# Mutating a minibinder against ferredoxin

The target is a ferredoxin from Actinomycetes: MAYVIGPACVDIMDRSCMEECPVDCIYEGMRKLYINPVECIDCGACETACPEQAIAVDRLAKPEHREDNRRFFTEPLPGRTEPLGTPGGATGLGPVGVDTPLVAGAAS

The starting design is a helical minibinder of 73 residues: SPRRKLTKRILEIYEENKNSGLSSEELAEKAYNEVKKEFGEMSEEDLLRIIRAIFEAIFKNPEIYERIKAQFR

Co-folded model of the target and the binder:
């Protein structure tokens, strides 16, 4: 299983979770951070690090947010032709700078 | 950060014991006992969860070791 970042992260993006992730699998969109569920090793370090309590284990996350976290990597993001897939590290990639349609349309 | 220090120590323990024949679970228990005093502010549950997750991942896919290690270059 994996961890999922939910809507409490939107327009905050504290980033403490990124610093604590041992496999560097947390990626930056425009308004929200996203955990790659294939790269995640299910350690929970990110959940305890987030001051907004935006992160939950897969089975406790609302299905809509869980699927949206997955789609960030498995479906082409707005303006792109290919999905991100499993880039293998957020630090080397840098900010993606785009959100899923769900997050882009979310109220501020 | 304390978590980066923990991860670095876990990798060191892995490297010291990779040829020992220990299972991921046995190595996790060994690592927990080696680090618990240094990381006493963390709960036993959280510390074990992180240690087990890292070793299980490395045993399942050894490329994970190199990926984690790269964060400390």
């Amino acid at each position: 299983m994996a961890y999922v970042i939910g809507p409490a992260c939107v327009d905050i993006m504290d980033r403490s979770c990124m610093e604590e992730c041992p496999v560097d699998c947390i990626y930056e969109g425009m308004r929200k951070l996203y955990i790659n569920p294939v790269e995640c090793i299910d350690c929970g370090a990110c959940e305890t690090a987030c001051p907004e309590q935006a992160i939950a284990v897969d089975r406790l996350a609302k299905p809509e947010h869980r699927e949206d976290n997955r789609r960030f990597f498995t479906e082409p993001l707005p303006g792109r032709t290919e999905p991100l897939g499993t880039p293998g590290g957020a630090t080397g990639l840098g900010p993606v700078g785009v959100d899923t349609p769900l997050v882009a349309g979310a109220a501020s | 950060s304390p978590r980066r220090k923990l991860t670095k120590r876990i990798l060191e323990i892995y490297e010291e014991n990779k040829n020992s024949g220990l299972s991921s679970e046995e190595l996790a228990e060994k690592a927990y006992n080696e680090v618990k005093k240094e990381f006493g502010e963390m709960s036993e549950e959280d510390l074990l969860r992180i240690i087990r997750a890292i070793f299980e991942a490395i045993f399942k896919n050894p490329e994970i070791y190199e990926r984690i290690k790269a964060q400390f270059r």

The site centers on target loops bearing C21 to C25 and E39 to C43, bordered by helical residues such as E20 and A45. It mixes acidic side chains with the nonpolar P22, V23 and I41. The binder faces it with its N-terminus and helices 1, 3 and 4.

All structures and binding effects here are computed, not measured. Each candidate is made from, and compared with, the best design so far, called the working design. Residues belong to the binder unless identified as the target's.

## Candidate 1: I54L and I64F

This variant is predicted to bind much more weakly than the starting design. I54 in helix 3 only grazes target P22 and I41, and I64 in helix 4 grazes target V23. The mutant has no reliable docked structure, and such light contacts do not explain why.

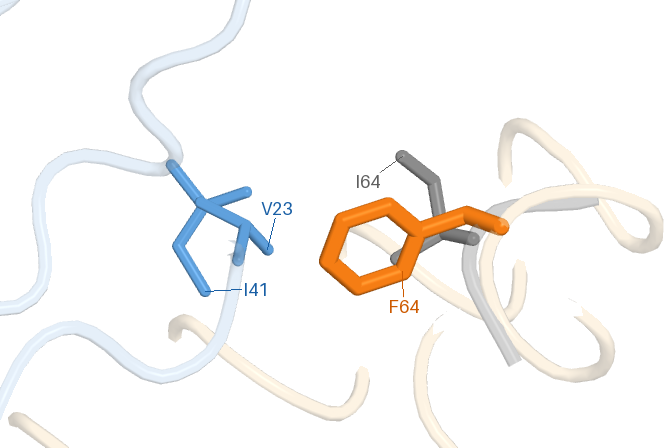
I64F near target V23 and I41, overlaid on the earlier pose, with the old side chain gray, the new one orange and target residues blue. In every panel, a dashed line is a polar contact in that particular model; the discussion ignores those that don't recur across predictions.

## Candidate 2: I64V and Q71R

These mutations greatly reinforce the modelled interaction, and both enter the working design. Position 64 still only brushes target V23. In helix 4, Q71 hydrogen-bonds to the backbone of target P22. The longer, positive R71 instead bonds to target T91 and the backbone of M18 and C21, packs against P22 and D24, and forms a salt bridge with D24. Arginine probably supplies the gain, though neither mutation is tested alone.

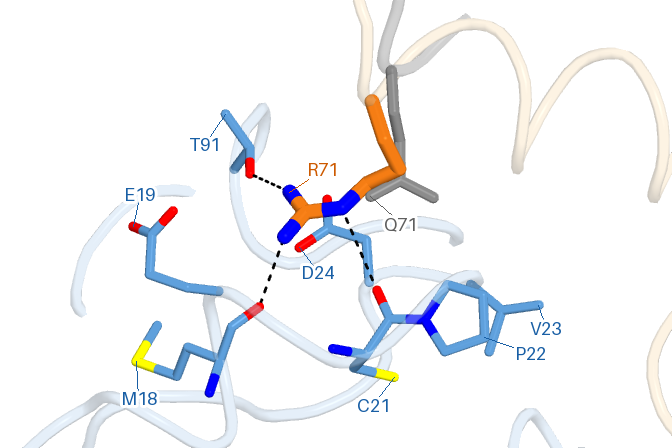
Q71R with target M18, C21, P22, D24 and T91.

## Candidate 3: P2I and I68L

With P2I and I68L, predicted affinity falls sharply. P2 in helix 1 has no lasting target contact, whereas I68 in helix 4 rests on target P22 and V23. Leucine branches differently and may fit there less well, but no dependable pose is available to show this.

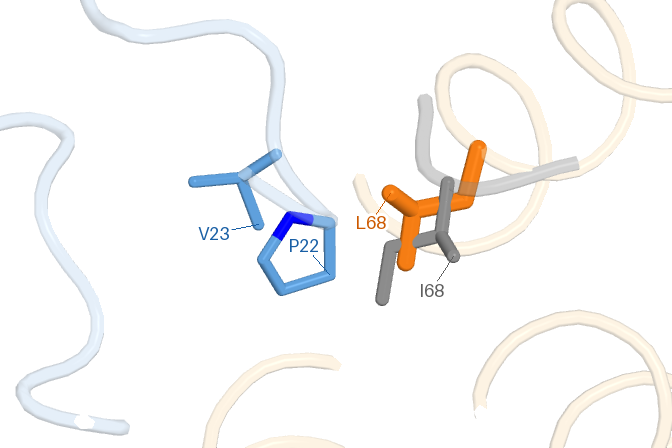
I68L beside target P22 and V23.

## Candidate 4: R3F and I54M

Set against the working design, this variant is a weaker predicted binder. R3 in helix 1 packs against target E20 and A45 and hydrogen-bonds to target T48. Phenylalanine touches these residues but lacks the hydrogen bond, and the positive charge that plausibly suits E20. M54 remains at the fringe of the interface, while A53 loses contact with target I41.

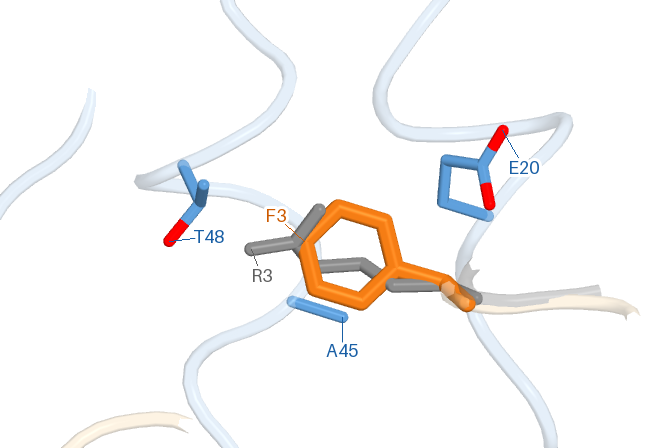
R3F with target E20, A45 and T48.

## Candidate 5: S1D

S1D severely undermines the computed interaction. The N-terminal serine hydrogen-bonds to target E20. Aspartate instead places a negative charge beside that carboxylate, so repulsion is the likely cause. A53 again loses contact with target I41.

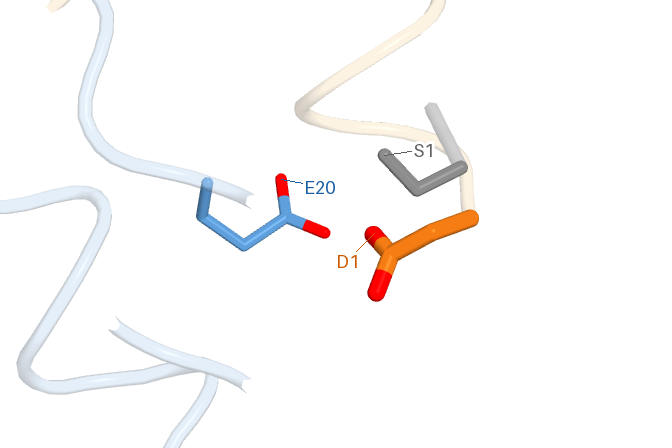
S1D beside target E20.

## Candidate 6: I50N and R71Y

Expected affinity is far lower with this pair, and no convincing complex emerges. Asparagine puts a polar amide where I50, in helix 3, lies against target A45. Tyrosine removes the charge that R71 offers target D24. Either change could be responsible.

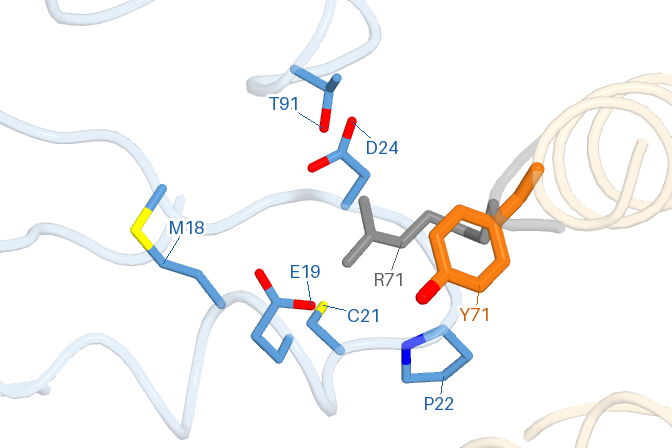
R71Y overlaid on the earlier pose, near target M18, C21, P22 and D24.

## Candidate 7: R67T

The R67T variant is predicted to be a much weaker binder. From helix 4, R67 hydrogen-bonds to the backbone of target V23, packs against target V23, E39 and G88, and pairs with the charge of E39. The mutant cannot be placed with confidence. Threonine is probably too short to reach these partners.

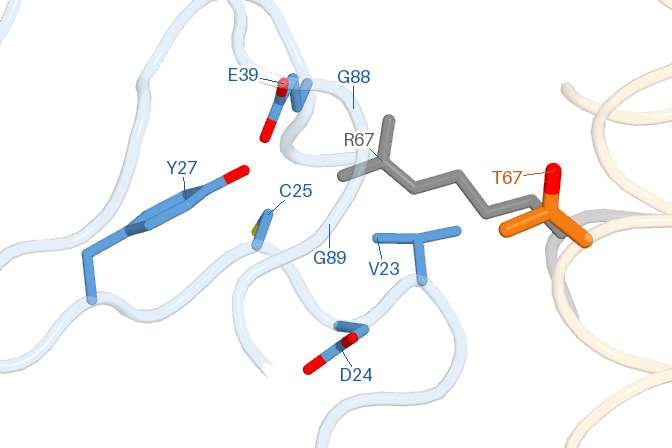
R67T overlaid on the earlier pose, near target V23, E39 and G88.

## Candidate 8: R4K and R71T

Together these mutations greatly weaken the modelled interaction. R4 in helix 1 only skims target E20, and K4 makes no steady contact. T71 retains none of the arginine's contacts around target C21 and D24, probably the greater loss. S1 also gives up its hydrogen bond to target E20.

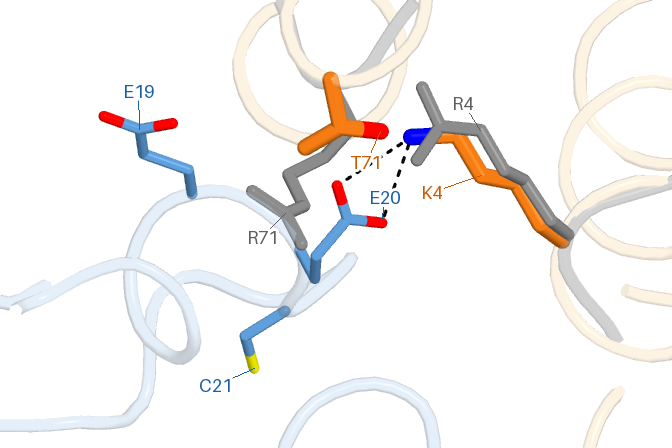
R71T and R4K near target E19, E20 and C21, with the old binder overlaid on the new pose.

## Candidate 9: I68T

With I68T, predicted affinity drops steeply, and the pose becomes uncertain. Threonine keeps isoleucine's branch at the beta carbon but is smaller and polar. This single mutation suggests that target P22 and V23 need a substantial hydrophobic partner.

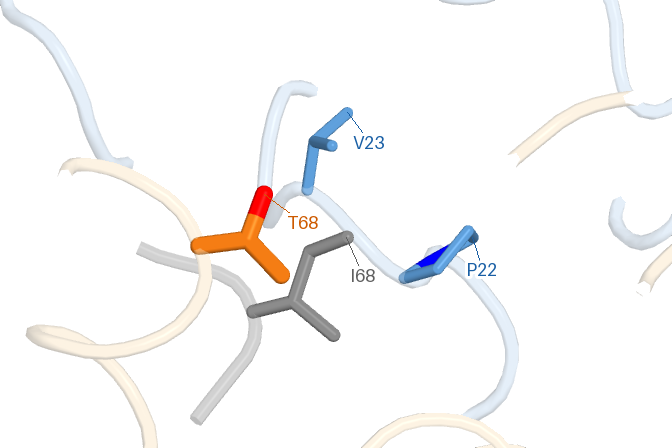
I68T beside target P22 and V23.

## Candidate 10: R49M and R71K

This variant is expected to bind far more weakly than the working design. In helix 3, M49 packs against target C43 as R49 does, but without a charge. K71 keeps the salt bridge to target D24 and the backbone hydrogen bonds, yet loses target P22 and T91. So much survives that the contacts hardly explain the size of the drop.

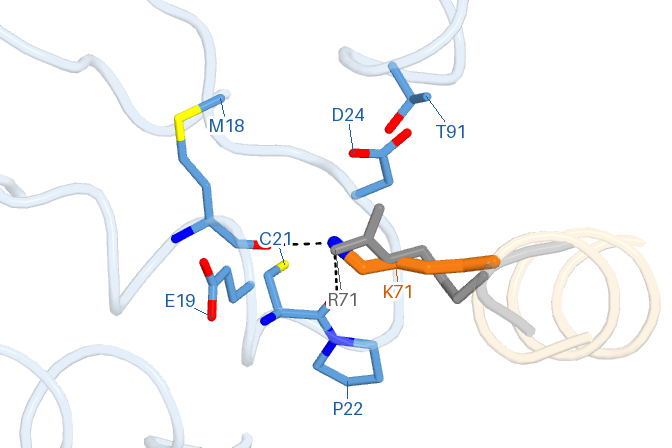
R71K with target M18, C21, P22, D24 and T91.

## Candidate 11: A57G and R67A

The computed interaction is badly undermined by this pair, leaving no trustworthy pose. Glycine removes the methyl group that A57 sets against target I41 and may loosen helix 3. Alanine cannot donate the side-chain hydrogen bond that R67 makes to the backbone of target V23. The two effects cannot be separated.

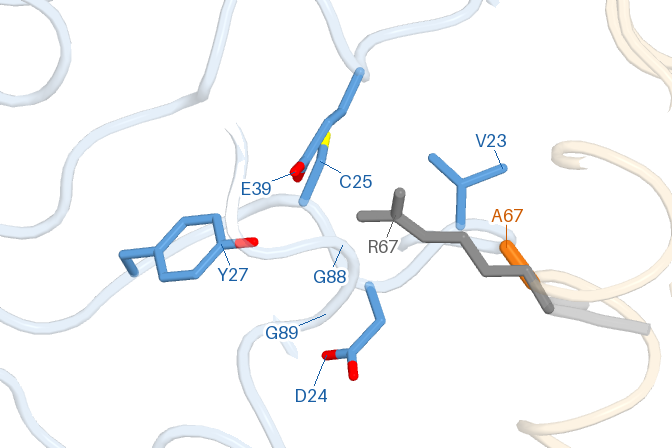
R67A near target V23, E39 and G88.

## Candidate 12: I50F and E56D

With I50F and E56D, predicted affinity improves, and both are carried forward. Where I50 packs only against target A45, the broad ring of F50 also reaches target P22 and C43. Position 56, also in helix 3, has no steady contact before or after, so added nonpolar packing is the likelier explanation. The gain comes even though R3 loses its hydrogen bond to target T48.

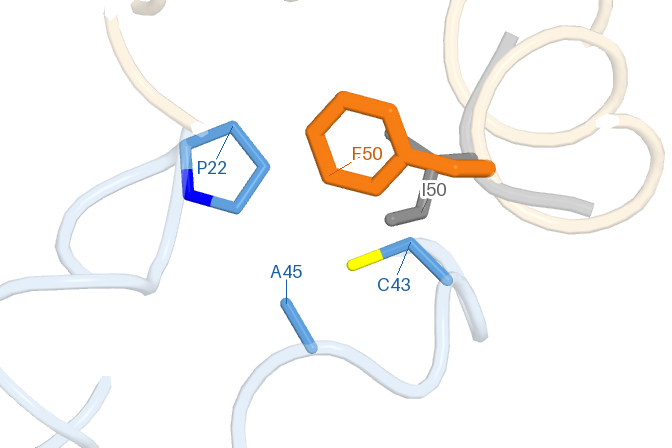
I50F with target P22, C43 and A45.

## Candidate 13: I54V and I68L

Compared with the updated working design, this variant is a much weaker predicted binder. V54, like I54, only grazes target I41, and L68 still meets target P22 and V23. However, R67 stops packing against target V23 and E39, and R71 against target P22. Leucine may unsettle its neighbors on helix 4, although I54V could contribute.

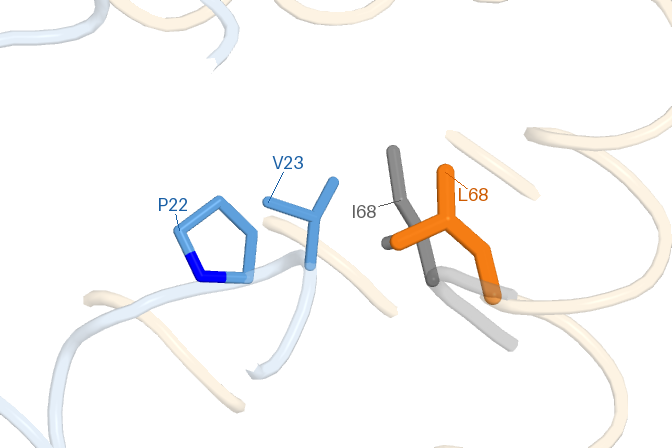
I68L beside target P22 and V23.

## Candidate 14: T7S and R67Q

These mutations leave the modelled interaction about as strong, and the working design is unchanged. S7 in helix 1 gains only a glancing contact with target P22. Q67 loses target G88 and the salt bridge to target E39, but still packs against target V23 and hydrogen-bonds to its backbone. Holding V23 with a long, flexible donor may therefore matter more than charge.

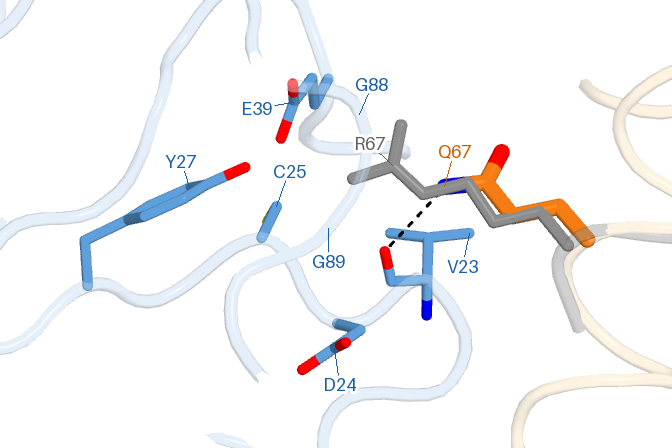
R67Q with target V23, E39 and G88.

## Candidate 15: R4M

With R4M, expected affinity rises, and the mutation joins the working design. R4 by now has no steady contact, whereas methionine packs against target E20 and P22, probably helping by covering nonpolar surface. R67 gains a hydrogen bond to the backbone of target D24. R71 loses its salt bridge to that residue and its contacts with target M18 and P22, so these appear dispensable here.

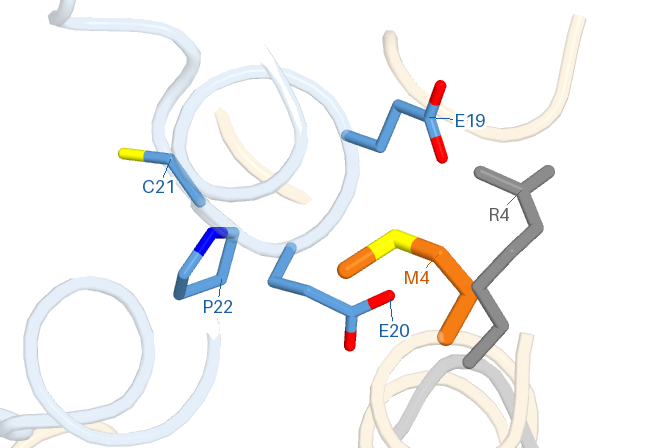
R4M with target E20 and P22.

## Candidate 16: R67H and R71T

This variant is predicted to bind much more weakly, and has no reliable pose. R67 hydrogen-bonds to the backbone of target V23 and D24, and R71 to that of target C21. Histidine and threonine can donate hydrogen bonds, but may lack the reach and flexibility to make these.

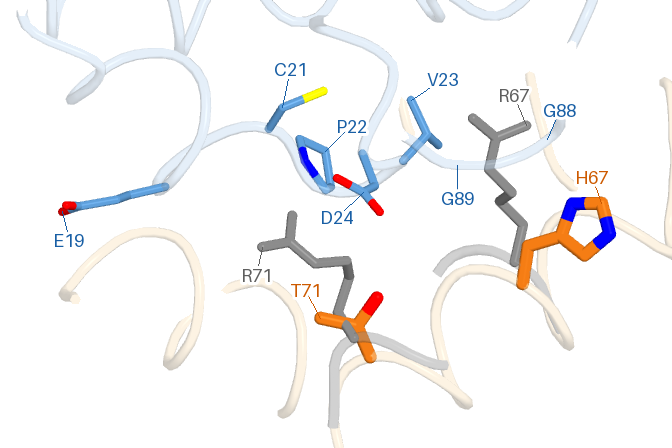
R67H and R71T overlaid on the earlier pose, near target C21, V23 and D24.

## Candidate 17: R49W and A57L

These mutations severely undermine the computed interaction. R49 lies against target C43, and A57 against target I41. Both replacements are bulkier and may crowd the meeting of helix 3 with this loop, but the pose is too uncertain to confirm it.

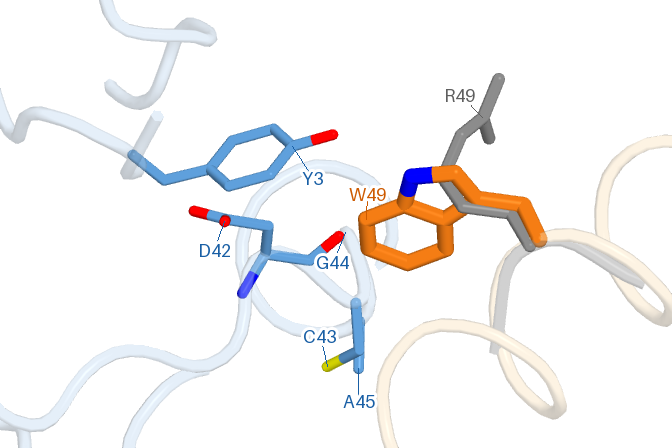
R49W overlaid on the earlier pose, near target D42, C43 and A45.

## The final design

Candidate 15 is the best overall, carrying R4M, I50F, E56D, I64V and Q71R. It has a confidently modelled interface and is predicted to bind far better than the starting design.

Its sequence is: SPRMKLTKRILEIYEENKNSGLSSEELAEKAYNEVKKEFGEMSEEDLLRFIRAIFDAIFKNPEVYERIKARFR

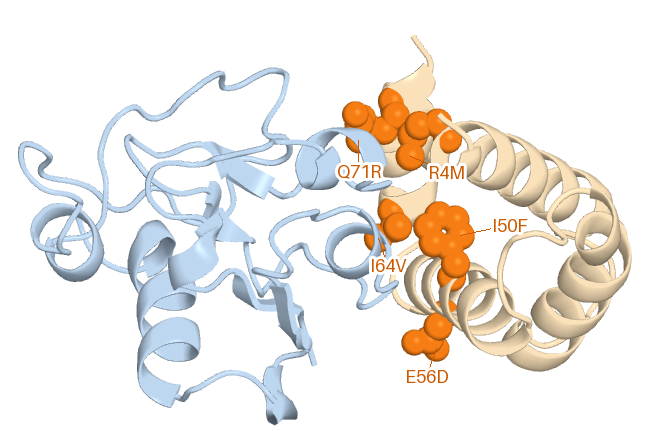
The final complex, with the target pale blue, the binder pale orange and side chains that differ from the start as orange spheres.

## What this target wants from a binder

The predictions favor nonpolar cover around target P22: methionine at position 4, phenylalanine at 50 and isoleucine at 68, which also meets target V23. Small alanines at 53 and 57 lie against target I41, and R49 against target C43.

Around this patch, they favor long hydrogen-bond donors that reach the backbone of target C21 to D24. Arginine fares best at 71, while 67 appears to accept arginine or glutamine. Serine at 1 and arginine at 3 attend target E20.

The predictions argue most directly against a negative charge at position 1 and threonine at 67 or 68. Leucine at 68, other replacements at 71, and changes at 49, 54 or 57 also look unfavorable, although these appear only in paired mutations.